# Side-chain swaps in a minibinder against ErpA

The target is the iron-sulfur cluster insertion protein ErpA from Psychromonas ingrahamii.

Target sequence: MTSEVQVEVAMPIYFSDSAANKVKGLIAEEENPNMKLRVYVTGGGCSGFSYGFTFAETANEDDTKIENAGVTLLVDPMSLQYLVGGTVDYTNGLEGSRFFVNNPNATATCGCGSSFSM

Starting binder sequence: ENYYHYNPIEYLIKITDKNGKIYRAIIAEEPHRDKNGRPFAEYIPDGKTFEFYAKDLQILAREINENGIKESKPLKITSLSGITYMVRLLRL

Predicted structure:
Amino acid sequence: MTSEVQVEVAMPIYFSDSAANKVKGLIAEEENPNMKLRVYVTGGGCSGFSYGFTFAETANEDDTKIENAGVTLLVDPMSLQYLVGGTVDYTNGLEGSRFFVNNPNATATCGCGSSFSM
Amino acid sequence: ENYYHYNPIEYLIKITDKNGKIYRAIIAEEPHRDKNGRPFAEYIPDGKTFEFYAKDLQILAREINENGIKESKPLKITSLSGITYMVRLLRL
Repeated sequence: MTSEVQVEVAMPIYFSDSAANKVKGLIAEEENPNMKLRVYVTGGGCSGFSYGFTFAETANEDDTKIENAGVTLLVDPMSLQYLVGGTVDYTNGLEGSRFFVNNPNATATCGCGSSFSM
Repeated sequence: ENYYHYNPIEYLIKITDKNGKIYRAIIAEEPHRDKNGRPFAEYIPDGKTFEFYAKDLQILAREINENGIKESKPLKITSLSGITYMVRLLRL
């Protein structure tokens, strides 16, 4: 009996291999195994909202947790409303290296790449 | 204007308080301004708020870029709230 194609359960937000592996490298460099990446949305920026990234050692009680490659991504409930269906990703190219969000719910992205509107 | 003279989203900030606790964050490229129009960056690691003037952070980023190093030396920086921290930048 062959298994059927598994339907992947929809995640509220995705944490790419690229981003998870970058954080794993940072955890090793900083020698801090408790580091978790937090993505959040705040007001401001050229399009009305901004993405931000920070590191936490503990999760808040009401955080959404997404794990990939043994690394935890945290999202608070307020920010999650703006991020549902998005992907936290990391790029390292000739243009520079950074974490970013690919957010299908955004109606516009600022030219700087760090702001969006809904 | 070009307040940072570097792209802040390419750096991790490390903030060490008087007790030796290290907070780590990354910023989106988004200036805030104080009441006099001076640009500053805000970081909120673990729910604690840190606000540093862009000109102070530029010193650290310039050191990294001009010397081709990954991590700056620590610099004593006074936040907008008047509290002094040891601050480093690390290129991502």

All structures and binding effects described here are computed predictions, not experimental measurements.

## Isoleucine in place of Glu30

What does isoleucine do in place of the binder's Glu30, a loop residue that only grazes the target's Thr42, Gly43, Gly44, Gly45 and Ser50?

Predicted affinity is much lower, and the binder no longer has a reliable modelled position. This small, glycine-rich patch probably offers little shelter to a hydrophobic side chain. The parent sequence, meaning the best design so far, stays as it is.

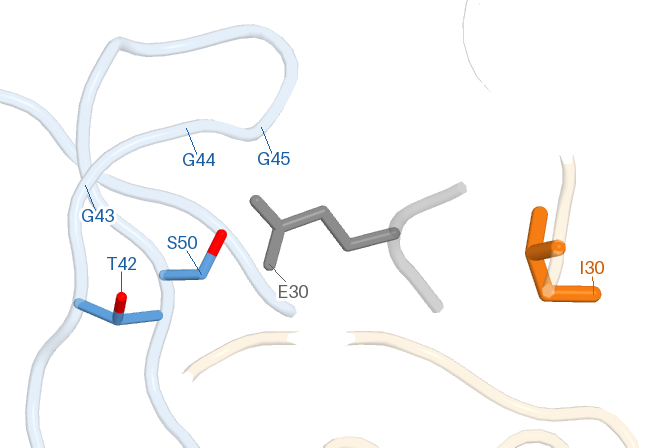
Isoleucine (orange) in place of Glu30 (gray), overlaid on the parent's pose, with target Thr42, Gly43 to Gly45 and Ser50 in blue. The close-ups each come from a single predicted structure, whose polar contacts are dashed; the text counts only contacts that most of the models share.

## Tyrosine in place of Leu92

The binder's last residue, Leu92, rests against target Lys22 and Phe99 and makes a backbone hydrogen bond to Ser97. How does tyrosine fare there?

Predicted affinity decreases, so leucine stays. The tyrosine contacts target Lys22, Tyr90 and Phe99, but the binder shifts and the hydrogen bond disappears. The ring may be an awkward fit for this space.

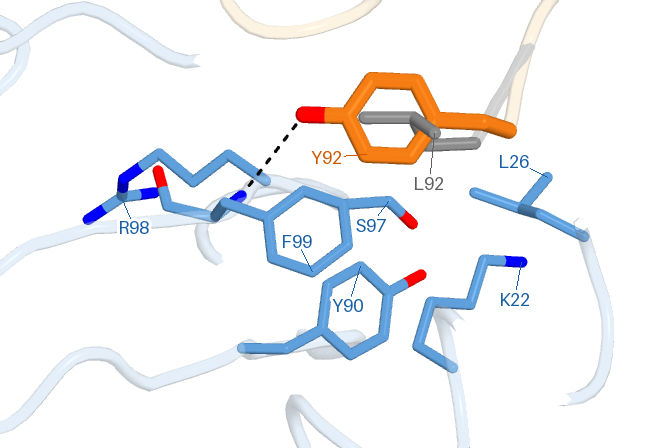
Tyrosine in place of Leu92, with target Lys22, Tyr90, Ser97 and Phe99.

## Lysine in place of Arg24

On the binder's second strand, Arg24 lies against target Met35 and Phe55 and forms a salt bridge with Glu30. What happens with lysine instead?

The swap gives lower predicted affinity and is dropped. Lysine keeps the salt bridge and the Phe55 contact but misses Met35, and binder Lys14 loosens against target Glu30. Arginine's longer reach and broad tip seem to matter beyond its charge.

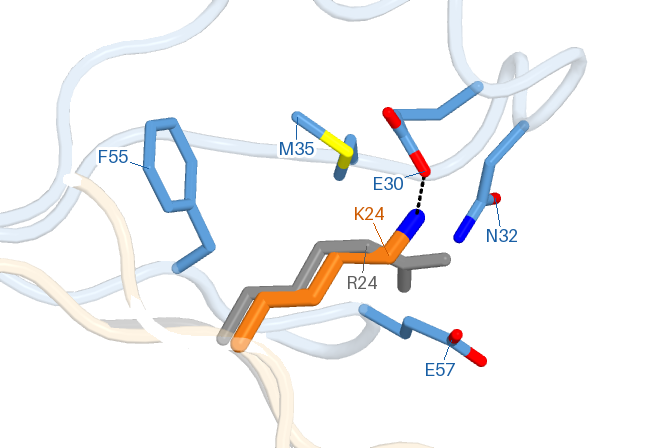
Lysine in place of Arg24, with target Glu30, Met35 and Phe55.

## Leucine in place of Asp46

What follows from leucine in place of Asp46, a binder loop residue that sits against target Ala56?

Predicted affinity is lower, and aspartate remains. Leucine only brushes target Thr54, Phe55 and Ala56, so it likely adds hydrophobic surface without burying it.

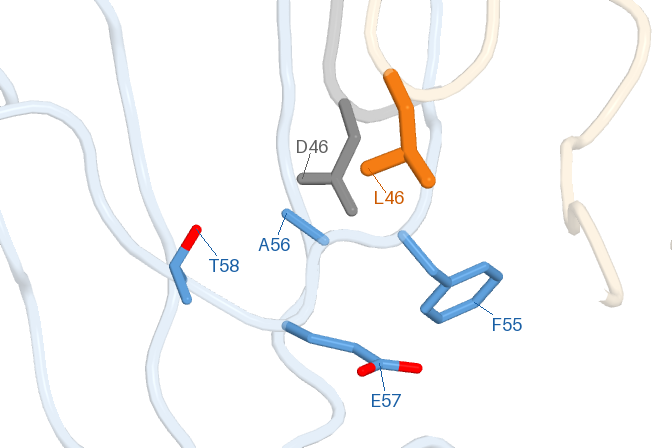
Leucine in place of Asp46, with target Phe55, Ala56, Glu57 and Thr58.

## Leucine in place of Glu10

Glu10, on the binder's first strand, lightly touches target Glu95, Gly96 and Ser97. What does leucine change?

Predicted affinity decreases sharply, and the swap is discarded. No dependable bound arrangement emerges. A branched, nonpolar side chain may sit poorly beside this stretch of the target, though such light contacts hardly explain the size of the loss.

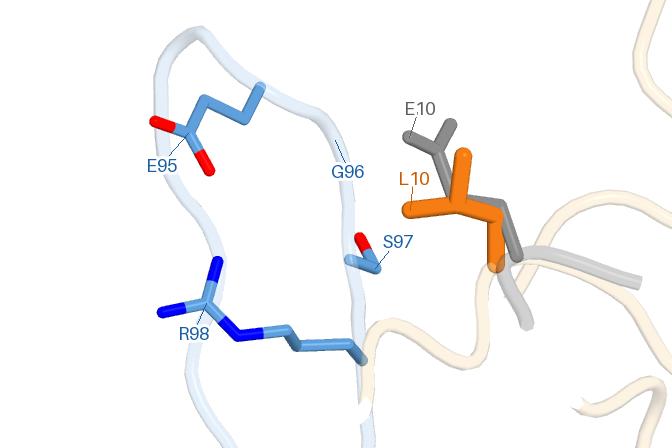
Leucine in place of Glu10, with target Glu95, Gly96, Ser97 and Arg98.

## Tyrosine in place of Asp46

How does the binder respond to tyrosine in place of Asp46, its contact with target Ala56?

Its predicted affinity is far lower, with no convincing placement on the target, so the parent sequence stands. Together with the leucine trial, this suggests that the loop prefers a short polar or acidic residue to a bulky one.

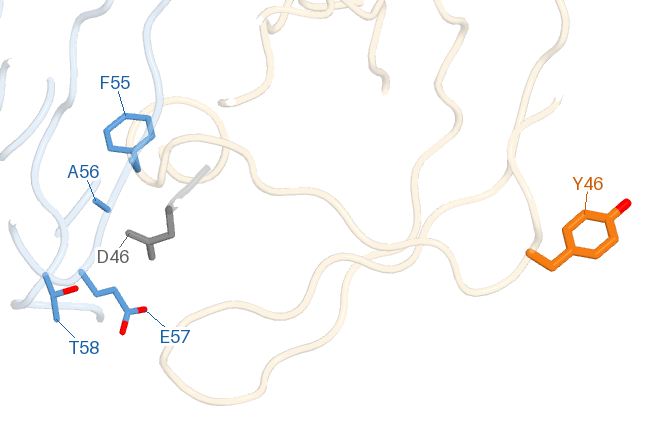
Tyrosine in place of Asp46, overlaid on the parent's pose, with target Phe55 to Thr58.

## Isoleucine in place of Lys70

From a binder loop, Lys70 forms a salt bridge with target Glu29 while sitting near the similarly charged target Lys22. What does isoleucine do here?

A large decrease in predicted affinity follows, and lysine is retained. The complex cannot be modelled with confidence. The salt bridge is probably worth more than any relief from repulsion.

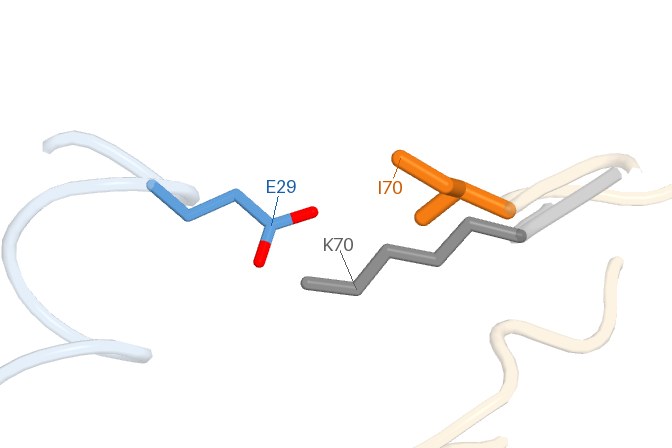
Isoleucine in place of Lys70, with target Glu29.

## Serine in place of Leu92

What if serine takes the place of the binder's Leu92, which leans on target Lys22 and Phe99?

Predicted affinity is much lower, so the swap is set aside. The binder's position becomes uncertain. Serine is presumably too small and polar to cover the phenylalanine ring and the lysine's hydrocarbon stem.

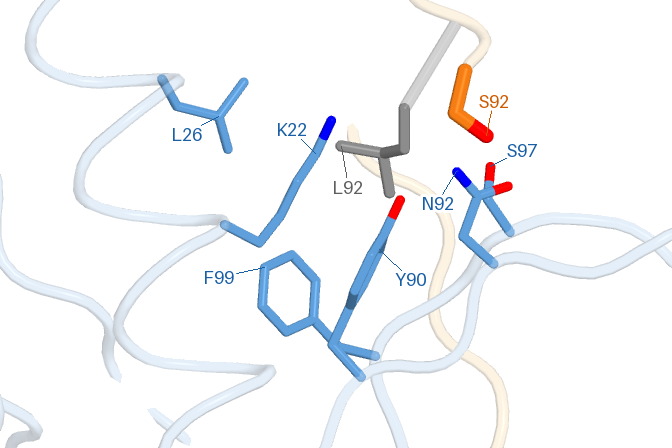
Serine in place of Leu92, overlaid on the parent's pose, with target Lys22, Leu26 and Phe99.

## Lysine in place of Leu92

And what of lysine in place of binder Leu92, beside the same target Lys22 and Phe99?

Predicted affinity decreases greatly, no trustworthy pose appears, and leucine again stays. Lysine has length, but its charge would likely repel target Lys22 and suit the nonpolar surroundings poorly.

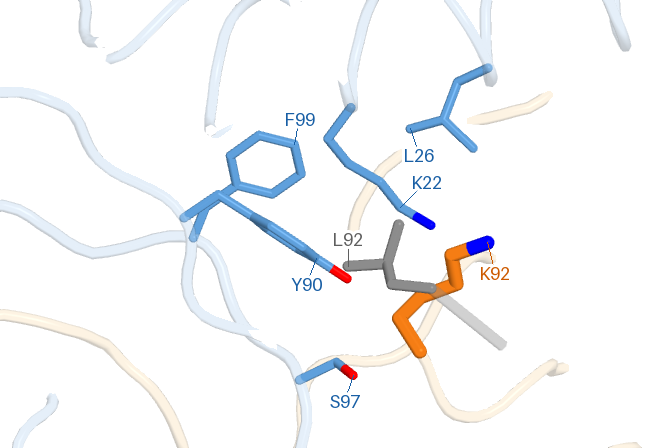
Lysine in place of Leu92, with target Lys22, Leu26 and Phe99.

## Phenylalanine in place of Tyr43, lysine in place of Leu90

Of these two binder strand residues, Tyr43 has no consistent target contact, and Leu90 skims target Leu26 and Glu30. What happens when they become phenylalanine and lysine, respectively?

Predicted affinity increases, and both swaps enter the parent sequence. Lys90 forms salt bridges with Glu29 and Glu30 on a target helix, while Phe43 grazes target Tyr40. The binder shifts, and its Glu10 takes over from Leu92 in hydrogen bonding to target Ser97. The new charge pairs are a plausible cause, but this trial cannot separate the two swaps.

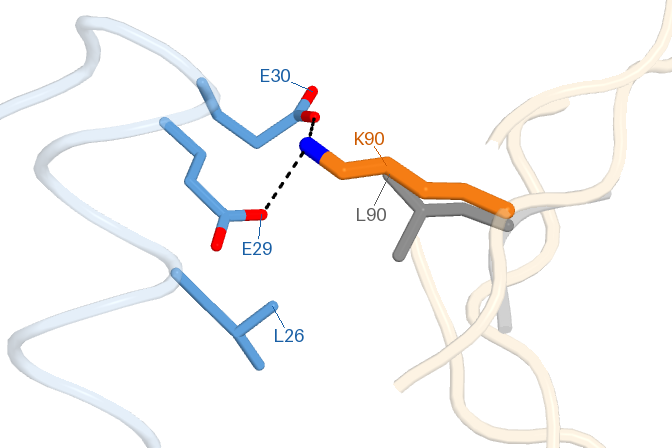
Lysine in place of Leu90, with target Leu26, Glu29 and Glu30.

## Glycine in place of Glu10

Binder Glu10 now pairs backbone to backbone with target Ser97 and lies against Arg98. What is the effect of glycine?

Predicted affinity is higher, and glycine is carried forward. It touches those two residues only faintly, while binder Leu12 gains contact with target Leu26 and binder Leu92 loses target Phe99. These contacts do not readily explain the gain. Given leucine's result in the earlier parent, less bulk or more backbone freedom may help here.

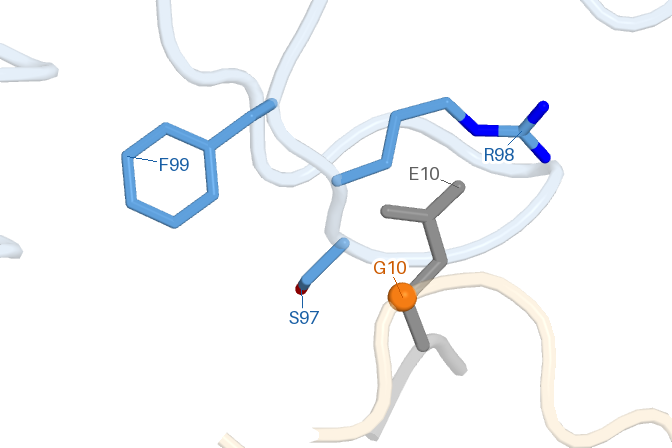
Glycine in place of Glu10, with target Ser97, Arg98 and Phe99.

## Leucine in place of Pro8

What comes of leucine in place of Pro8, a binder loop residue with no lasting target contact?

The variant has higher predicted affinity and becomes the parent sequence. Leu8 makes no lasting contact either. Elsewhere, binder Ile44 gains a backbone hydrogen bond to target Tyr40, binder Leu92 returns to Phe99, and binder Leu12 leaves Leu26. The benefit is probably indirect, perhaps from releasing proline's constraint on the loop.

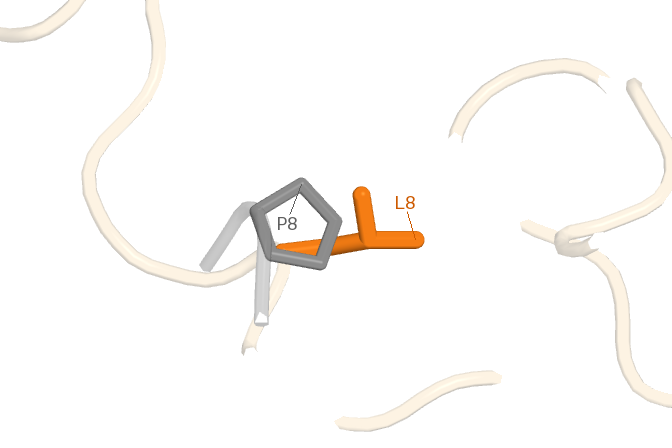
Leucine in place of Pro8, with no target residue near enough to show.

## Glutamine in place of Lys14, tryptophan in place of Arg24

Binder Lys14 and Arg24 both form salt bridges with target Glu30, and Arg24 also contacts Met35 and Phe55, pairing with the latter's backbone. How do glutamine at 14 and tryptophan at 24 compare?

Predicted affinity decreases, and neither is kept. Tryptophan preserves the Met35 and Phe55 interactions and hydrogen bonds to Glu30, which glutamine scarcely reaches. Losing both salt bridges is the likely cost, although each swap's share is unknown.

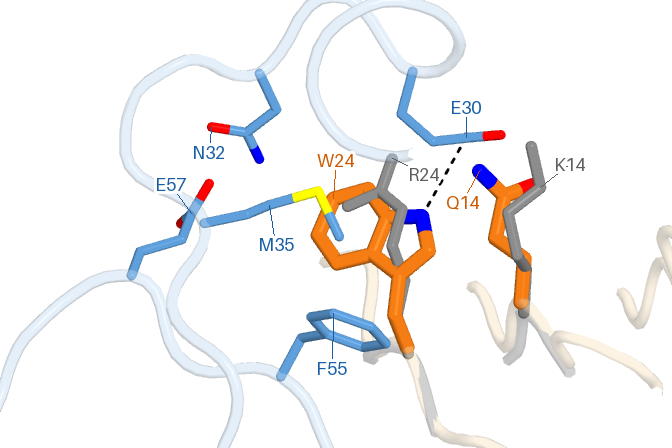
Glutamine in place of Lys14 and tryptophan in place of Arg24, with target Glu30, Met35 and Phe55.

## Tyrosine in place of Lys90

What does tyrosine do in place of the binder's Lys90, the salt-bridge partner of target Glu29 and Glu30?

Predicted affinity is lower, so lysine stays. The ring settles against target Leu26, but both bridges vanish, as does the one from binder Lys70 to target Glu29. Positive charge appears more useful here than nonpolar contact.

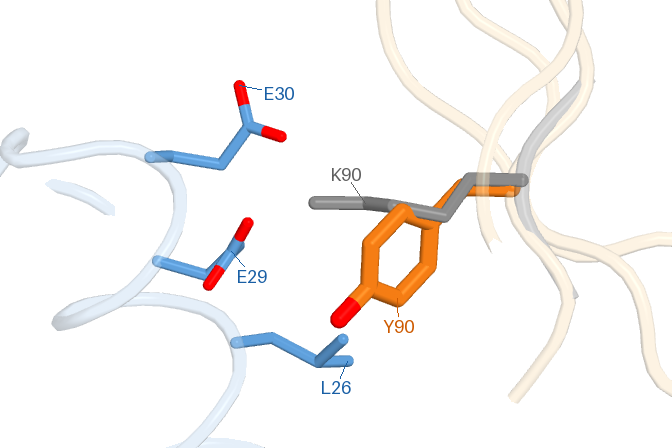
Tyrosine in place of Lys90, with target Leu26, Glu29 and Glu30.

## Methionine in place of Leu12

Leu12, on the binder's first strand, presses against target Glu30 and Phe55. How does methionine fare?

Predicted affinity is essentially unchanged, and the parent sequence keeps leucine. Methionine meets the same two residues, suggesting that either medium-sized hydrophobic side chain can serve.

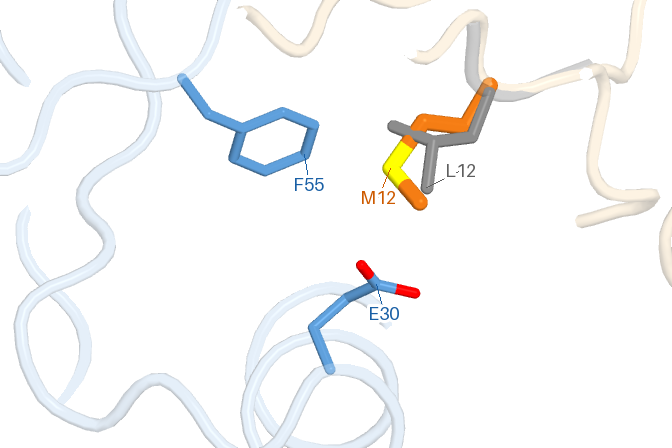
Methionine in place of Leu12, with target Glu30 and Phe55.

## Lysine in place of Leu12

What about lysine in place of binder Leu12, next to target Glu30 and Phe55?

Here predicted affinity decreases, and the swap is dropped. Lys12 contacts target Leu26 and forms salt bridges with Glu29 and Glu30, but it leaves Phe55, and binder Lys14 loses its own bridge. The added charge seems to compete with a neighbor while sacrificing a hydrophobic contact.

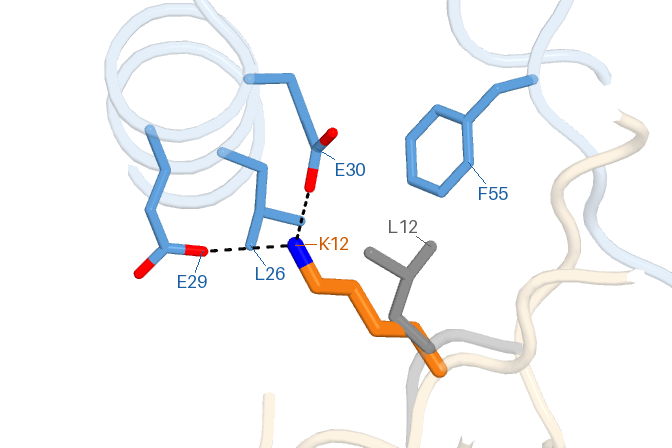
Lysine in place of Leu12, with target Leu26, Glu29, Glu30 and Phe55.

## Glutamate in place of Ile44, isoleucine in place of Pro45

In a binder loop, Ile44 rests on target Tyr40 and makes a backbone hydrogen bond to it, while Pro45 meets target Thr54. What happens with glutamate at 44 and isoleucine at 45?

Predicted affinity stays about level, and the parent sequence is retained. The new residues make the same contacts, so backbone placement may matter more here than side-chain identity.

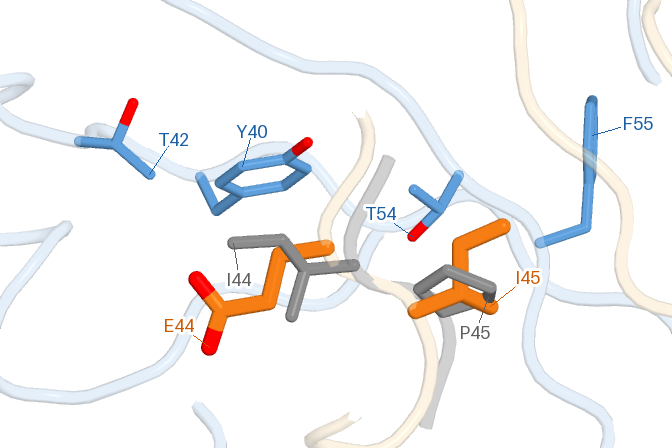
Glutamate in place of Ile44 and isoleucine in place of Pro45, with target Tyr40, Thr42, Thr54 and Phe55.

## The resulting design

The best design overall has leucine in place of Pro8, glycine in place of Glu10, phenylalanine in place of Tyr43 and lysine in place of Leu90. Its predicted affinity is much higher than the starting binder's, and its interface is modelled with confidence.

Final binder sequence: ENYYHYNLIGYLIKITDKNGKIYRAIIAEEPHRDKNGRPFAEFIPDGKTFEFYAKDLQILAREINENGIKESKPLKITSLSGITYMVRLKRL

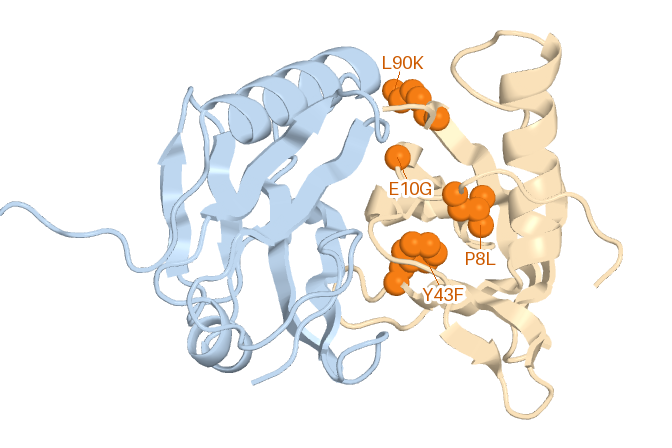
The whole final complex, with the target in pale blue, the binder in pale orange and side chains that differ from the start as orange spheres.

## What does ErpA want from a binder?

The predictions favor positive charges facing the target's helical Glu29 and Glu30, supplied by binder Lys14, Arg24, Lys70 and Lys90. Arginine is preferred at 24, where it also reaches target Met35.

They also favor a nonpolar center. Binder Arg24 and Ile26 pair with the backbone of target Phe55 and Phe53, and Ile26, which no trial varies, lies against Phe53, Phe55 and Phe99. Binder position 12 suits leucine or methionine beside target Phe55, and position 92 does best with leucine against target Lys22, Leu26 and Phe99.

At the binder's edges, the predictions prefer leucine to proline at 8, glycine at 10, and the original acidic residues at 30 and 46. They argue against bulky hydrophobic residues at 10, 30 and 46, against lysine at 12 or 92, and against giving up the salt bridges to the target helix.